# Reshaping a minibinder for a PhnB-like protein

A phenylalanine sits on a β-strand of a PhnB-like domain-containing protein from the Telluria group, offering a binder its broad, nonpolar ring. Leucines lie on either side of it, and the strand's backbone is available for hydrogen bonding.

Target sequence: MQAIPTIYFPGLCAEALSFYRDILHAEVLFQLTAVPDGPPQYLQPGSPGMILRAGLRVGSTTLYLSGAEHAGDLAFRGFSVSLQLASADEAGRVLQALGEGGNIRVPLRATTLAEHYGVVIDRFGLHWTIEAGGTYARAA

Starting minibinder, 66 residues long: MSEKDKKKFEEAVAFLKESYAELFRKNIEQVKMKEDDDAVYLTLPANIKDPNGEYPGLFLVVPKSN

This is the structural model for those sequences.
Amino acid sequence: MQAIPTIYFPGLCAEALSFYRDILHAEVLFQLTAVPDGPPQYLQPGSPGMILRAGLRVGSTTLYLSGAEHAGDLAFRGFSVSLQLASADEAGRVLQALGEGGNIRVPLRATTLAEHYGVVIDRFGLHWTIEAGGTYARAA
Amino acid sequence: MSEKDKKKFEEAVAFLKESYAELFRKNIEQVKMKEDDDAVYLTLPANIKDPNGEYPGLFLVVPKSN
């Protein structure tokens, strides 16, 4: 049994997928698209269409992204995606990059849980928690 | 195709078959598969007639690993 979160971006899933793939250096595992224009045009790489599901490998975890309209508007409430990064430099880079067109709520700072901790709401309204350097580094 | 890429493709196809099982089964001969240096592709044409109505075309892309 495996739990994989699905994140919905109605009308914006292709943009979101490209944005996260590039920022997180994530691997696209697959992309399933609904293509109303017919087979010949969508056999070419990069053909546009509504993404029904895309699999995105972020480090050791998998996320699903979907453009399905049944999810309603872009209103991400009550959750964030936590990223645990190997270095302060990578944490800084990712926080700033996710913040493009969004809002950095907590600039990187030390906390009891992580030497480098930050919070950003990206351009799609998704909340990210950025962590590097575990609490052991602060306790020393 | 590497074993890692083959497993990724099989998992993606399994999802497709689970979600669209009857459509896929009824139209297996219309399914096309293509492979290039970058990815494996699977297509199901648009407007396949079904008792439940017309369906959009489906396009699955499974990028190859480095």

All structures and outcomes here were computed rather than measured, with each change judged from its predicted interface.

At the start, the binder's third strand ran alongside the target's, with binder G57, F59 and V61 making backbone hydrogen bonds to target V35, T33 and Q31. Binder F15, L16, Y20 and L60 gathered around target L32, and L60 also touched the phenylalanine, target F30. Each variant was built from the current lead, the best design so far, and compared with it.

## P to I at position 56, V to L at position 62

This variant was predicted to bind more weakly than the starting design. Loop residue P56 had rested on target A34, whereas isoleucine only grazed target V35 and G38. On the third strand, L62 reached target F30, which valine had hardly touched. The loss in the loop may have outweighed that gain.

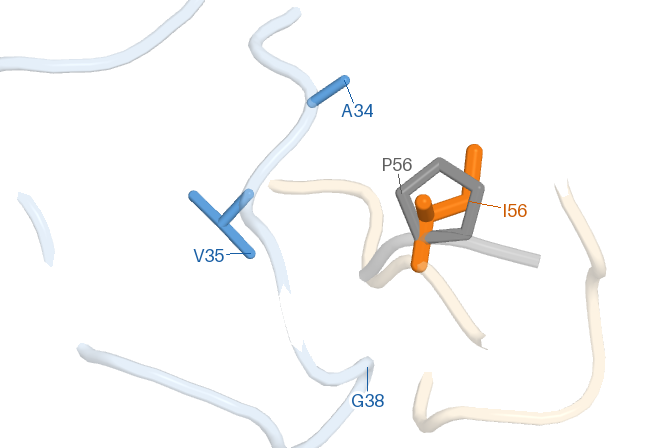
P to I at position 56, with the old side chain gray, the new one orange, and target A34, V35 and G38 blue. Only one of the repeated predictions is pictured each time, with dashes for its possible hydrogen bonds; the discussion ignores those that don't recur across predictions.

## K to E at position 34, F to V at position 59

Predicted to bind more tightly, this variant became the current lead. V59 kept the backbone bond to target T33 and nestled against target V35, P40 and L43, where phenylalanine had met Y42 and L43. Valine favors strands, which may have helped. On the binder's first strand, E34 made no lasting contact, while lysine had brushed target L43.

Elsewhere, binder I48 and Y55 replaced P56 against target A34, and binder D50 met target M50.

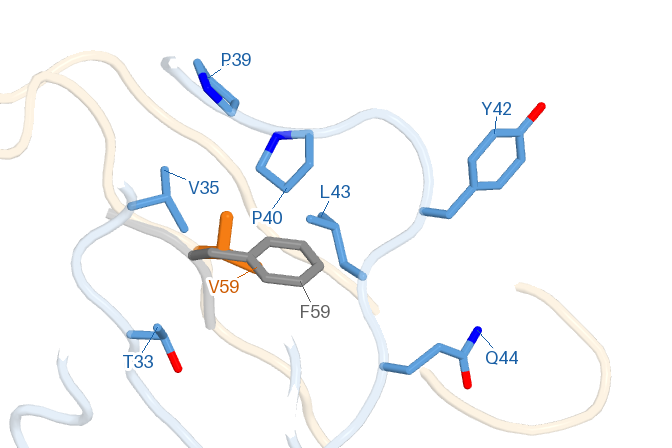
F to V at position 59, among target T33, V35, P40, Y42 and L43.

## E to P at position 18, G to K at position 57

With these substitutions the binder was predicted to bind more tightly, and both were kept. K57 preserved the backbone bond to target V35 and added a hydrogen bond to the backbone of target G38. Position 18, in the second helix, had no stable contact before or after.

The binder also shifted: its F15 met target L29 and its F24 met target L32, while its K8 left target E27 and L29 and its A12 left target F30. Either the new bond or the repositioning could explain the gain.

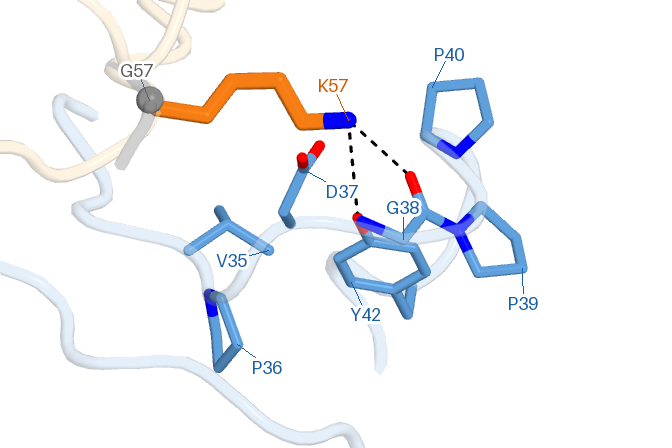
G to K at position 57, beside target V35, D37 and G38.

## F to L at position 15, K to P at position 17, S to G at position 19

The result was predicted to bind more tightly and took over as the current lead. In the first helix, L15 lay against target F30, where phenylalanine had touched both L29 and F30. Loop residue P17 settled against target R53, which lysine had only skimmed. Proline removes a positive charge near that arginine and stiffens the loop, both plausible benefits. Position 19 stayed clear of the target.

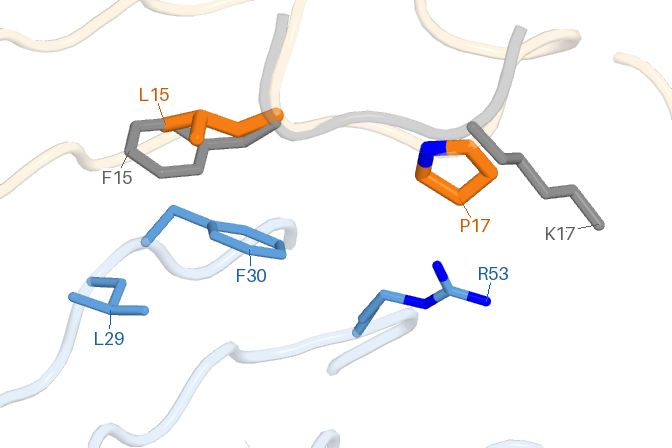
F to L at position 15 and K to P at position 17, with target L29, F30 and R53.

## L to I at position 60, P to I at position 63

This third-strand variant was predicted to bind much more weakly. L60 had pressed against target F30 and L32, but isoleucine, which branches closer to the backbone, barely reached target Q31 and L32. I63 kept contact with target V28 and added packing and a backbone bond to target L29, apparently too little to compensate.

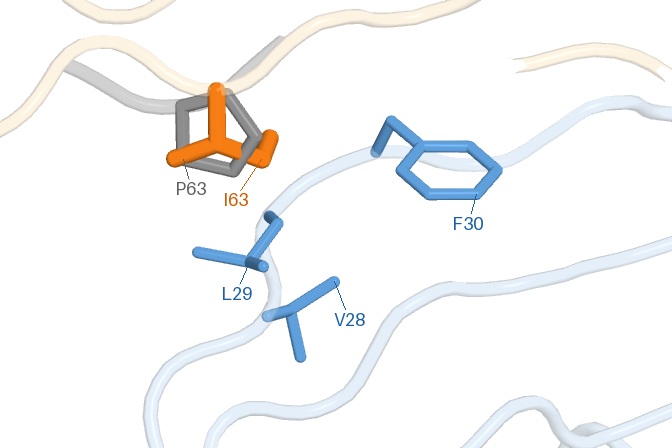
P to I at position 63, beside target V28, L29 and F30.

## L to M at position 15, P to Y at position 17

Predicted binding fell sharply. M15 still touched target F30 and Y17 still lay against target R53, so the contacts did not explain the drop. Losing proline's restraint on the loop is one possibility.

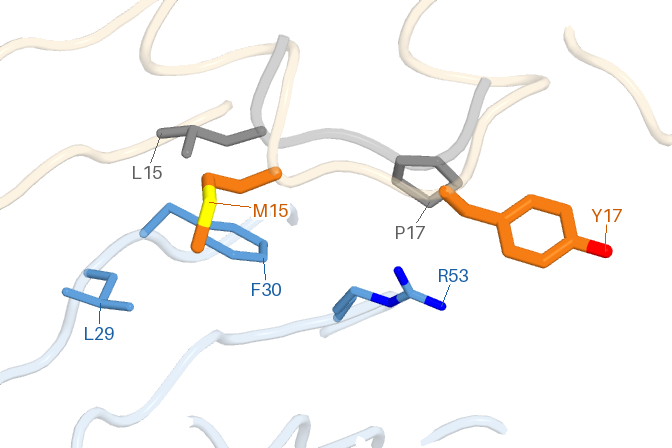
L to M at position 15 and P to Y at position 17, with target L29, F30 and R53.

## L to F at position 15, L to V at position 58

The binder was predicted to bind far more weakly with this pair. F15 touched target L29 as well as F30, and V58, on the third strand, touched target L32 as well as A34. Neither lost a partner, which left the cause unclear: touching more residues need not mean fitting better.

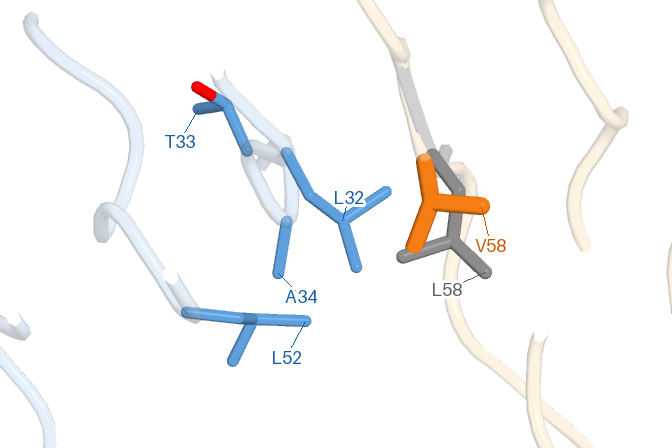
L to V at position 58, near target L32, A34 and L52.

## Y to V at position 20, V to G at position 61, V to L at position 62

Together these gave weaker predicted binding. From the second helix, Y20 had spanned target L32 and L52, while the shorter valine only grazed L32. G61 retained the backbone bond to target Q31, although glycine tends to loosen strands. L62, like valine before it, scarcely touched target L29 and F30.

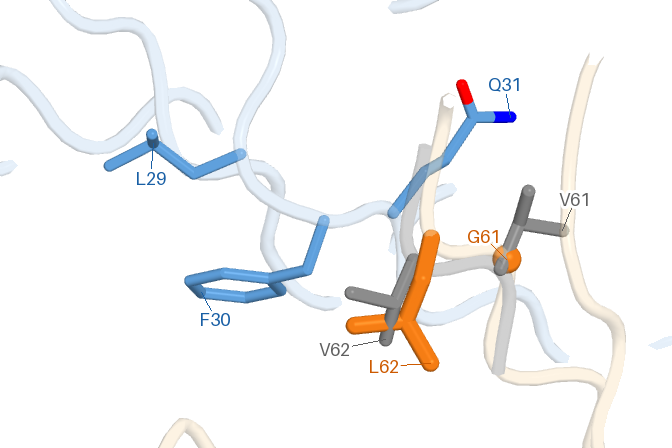
V to G at position 61 and V to L at position 62, along target L29, F30 and Q31.

## F to M at position 24, V to I at position 59

This variant was predicted to bind more weakly. In the second helix, flexible methionine gave up most of the contact that F24's ring had made with target L32, and binder Y20 lost target L52. I59 kept its bond to target T33 and gained packing on target V35, while binder P17 reached target Y64. The losses around the target leucines probably counted for more.

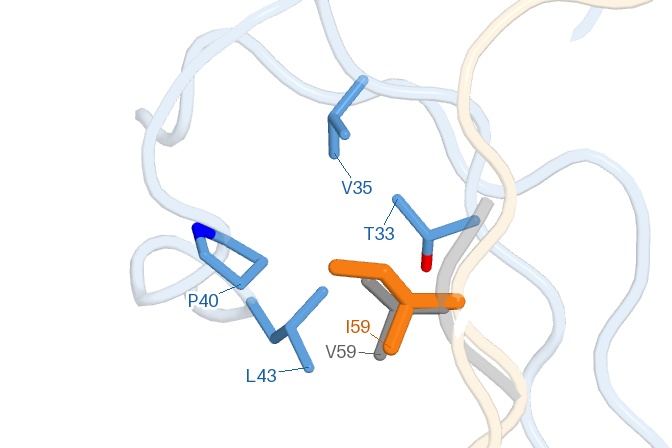
V to I at position 59, with target T33, V35, P40 and L43.

## P to K at position 17, K to G at position 57, V to F at position 59

With these starting residues restored, the binder was predicted to bind much more weakly. K17 placed its positive charge near target R53, suggesting repulsion. G57 kept its backbone bond but no longer packed against target V35, and F59 touched target L43. The binder shifted, and its L58 left target A34. No single reversal could be assigned the blame.

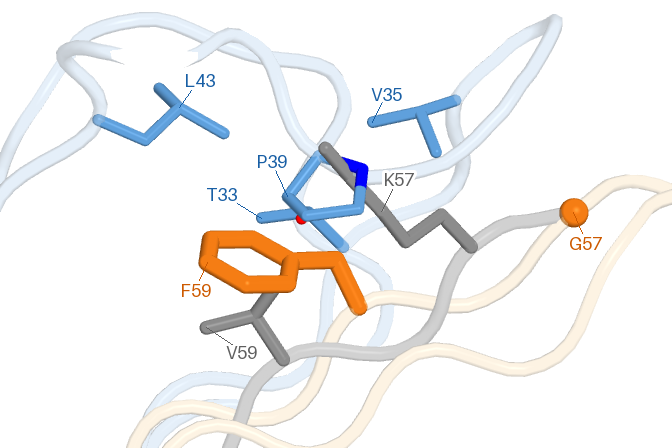
V to F at position 59 and K to G at position 57, with target T33, V35 and L43.

## L to Y at position 16, L to H at position 58

Far weaker binding was predicted, and the binder could not be placed reliably. Loop residue L16 had rested on target L32, and L58 on target A34. More polar rings may suit these nonpolar spots poorly, but there were no trustworthy new contacts to inspect.

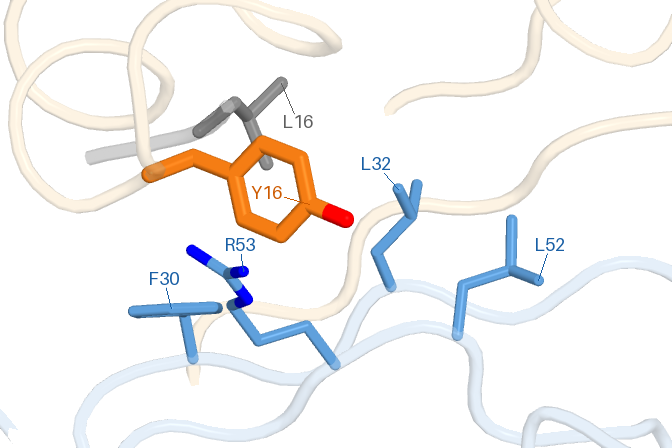
L to Y at position 16, with target F30, L32, L52 and R53.

## P to A at position 17, L to K at position 58, V to F at position 62

This combination was predicted to bind far more weakly, with no dependable bound arrangement. It removed the proline beside target R53, put a charge where leucine had met target A34, and added bulk near target L29 and F30. Any of these could have contributed.

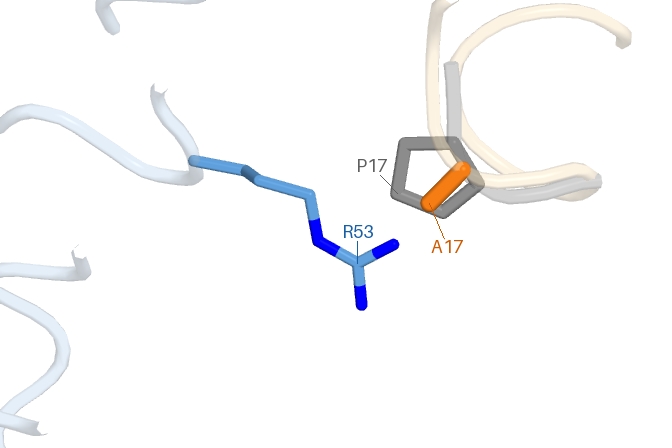
P to A at position 17 beside target R53, with the variant laid onto the earlier design's pose.

## P to A at position 56, L to Y at position 58

The prediction was for weaker binding. Y58 held on to target A34 and extended to target L52, but A56 lost proline's contact with target A34 and only brushed V35. As with isoleucine earlier, replacing P56 loosened this loop contact.

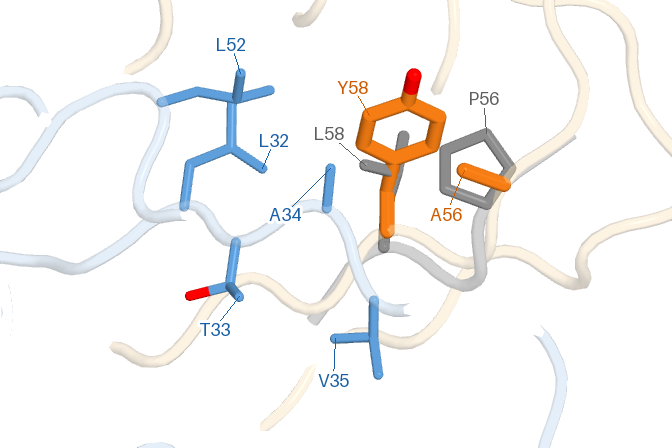
L to Y at position 58 and P to A at position 56, near target A34, V35 and L52.

## P to I at position 17, L to I at position 60, P to L at position 63

This variant was predicted to bind much more weakly. I17 stayed against target R53, and L63 kept target V28 while adding a backbone bond to L29. I60 again lost the packing against target F30 and L32, making it the likeliest cause, though it was never tested alone.

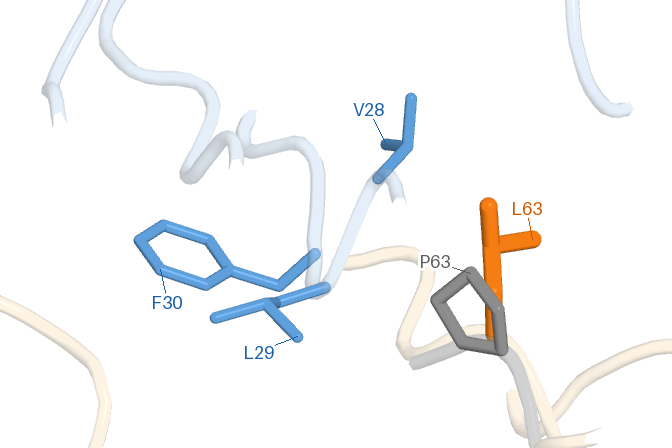
P to L at position 63, beside target V28, L29 and F30.

## F to R at position 24, A to S at position 46

Predicted binding weakened greatly. R24 abandoned target L32, and loop residue S46 lost alanine's contact with target D37. Binder L16, P17 and Y20 also came away from target L32, R53 and L52, respectively. A charge introduced into this nonpolar cluster may have unsettled its neighbors.

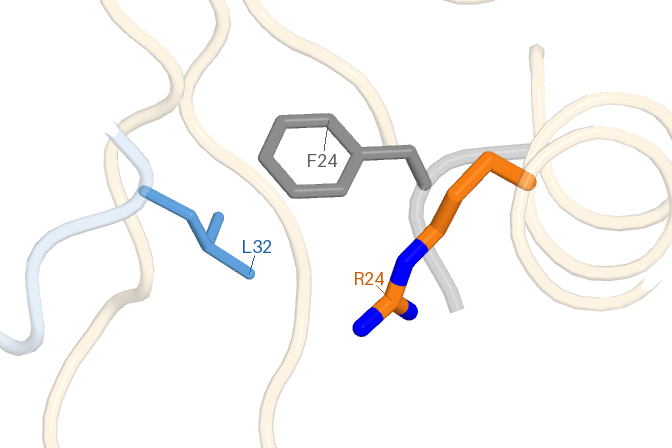
F to R at position 24, with target L32.

## L to Y at position 16, V to I at position 62

Here the binder was predicted to bind far more weakly. Y16 lay against target F30 instead of L32, while I62 remained marginal, just touching target L29. Both variants carrying Y16 fared badly, suggesting that tyrosine could not fill leucine's place.

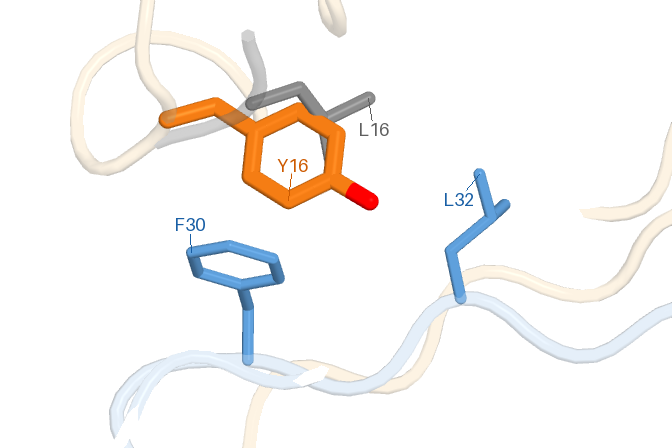
L to Y at position 16 near target F30 and L32, with the old binder laid onto the new pose.

## Y to I at position 20, V to S at position 61

These substitutions weakened predicted binding. Like valine before it, I20 lost target L52 and barely reached L32, pointing to a need for tyrosine's length. S61 maintained the backbone bond to target Q31. Elsewhere, binder Y41 met target L43, and binder P56 lost the contact it had regained with target A34.

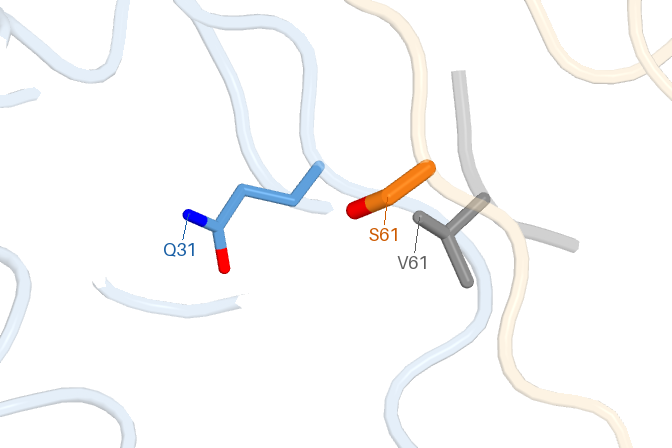
V to S at position 61, opposite target Q31.

## A to L at position 46, L to F at position 60

This bulkier variant was predicted to bind much more weakly. F60 still touched target F30 and L32, but L46 lost target D37, and binder P56 and K57 no longer packed against target A34 and V35. The added volume may have disturbed that end of the interface.

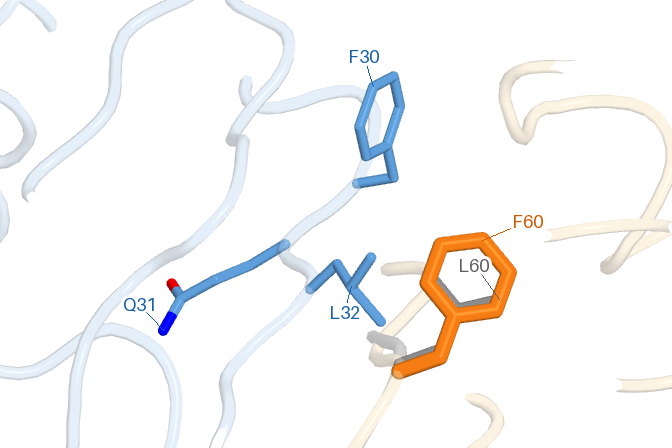
L to F at position 60, with target F30, Q31 and L32.

## The final design and what the target wants

The best design was the fourth variant, predicted to bind much more tightly than the start. It carried the new residues L15, P17, P18, G19, E34, K57 and V59.

Final sequence: MSEKDKKKFEEAVALLPPGYAELFRKNIEQVKMEEDDDAVYLTLPANIKDPNGEYPKLVLVVPKSN

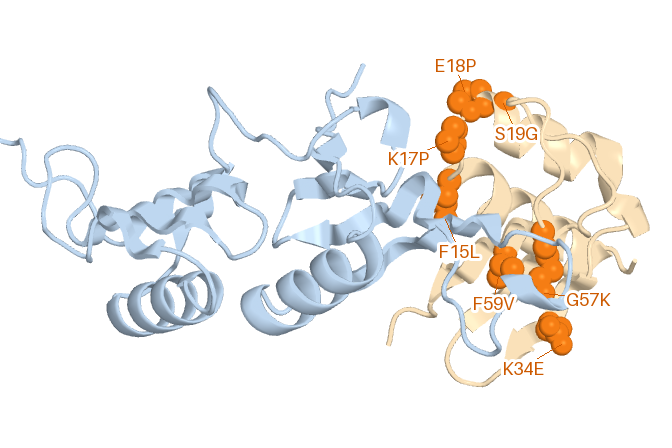
The final complex, with the target pale blue, the binder pale orange, and side chains that differ from the start as orange spheres.

The predictions favored a binder strand whose backbone at positions 57, 59 and 61 paired with target V35, T33 and Q31. Those bonds persisted in several weaker variants, so the side chains seemed to decide the fit. The favored ones covered target F30, L32 and L52: leucines at binder positions 15, 16 and 60, and aromatic rings at 20 and 24. Around that core, the predictions favored uncharged proline at 17 against target R53, P56 and L58 against target A34, lysine at 57, compact valine at 59 and small alanine at 46.

They disfavored charged or polar replacements at 24 and 58, tyrosine at 16, shorter side chains at 20, and isoleucine at 60, even alongside an extra backbone bond at 63. Because substitutions always came in groups, each of these preferences remains an inference.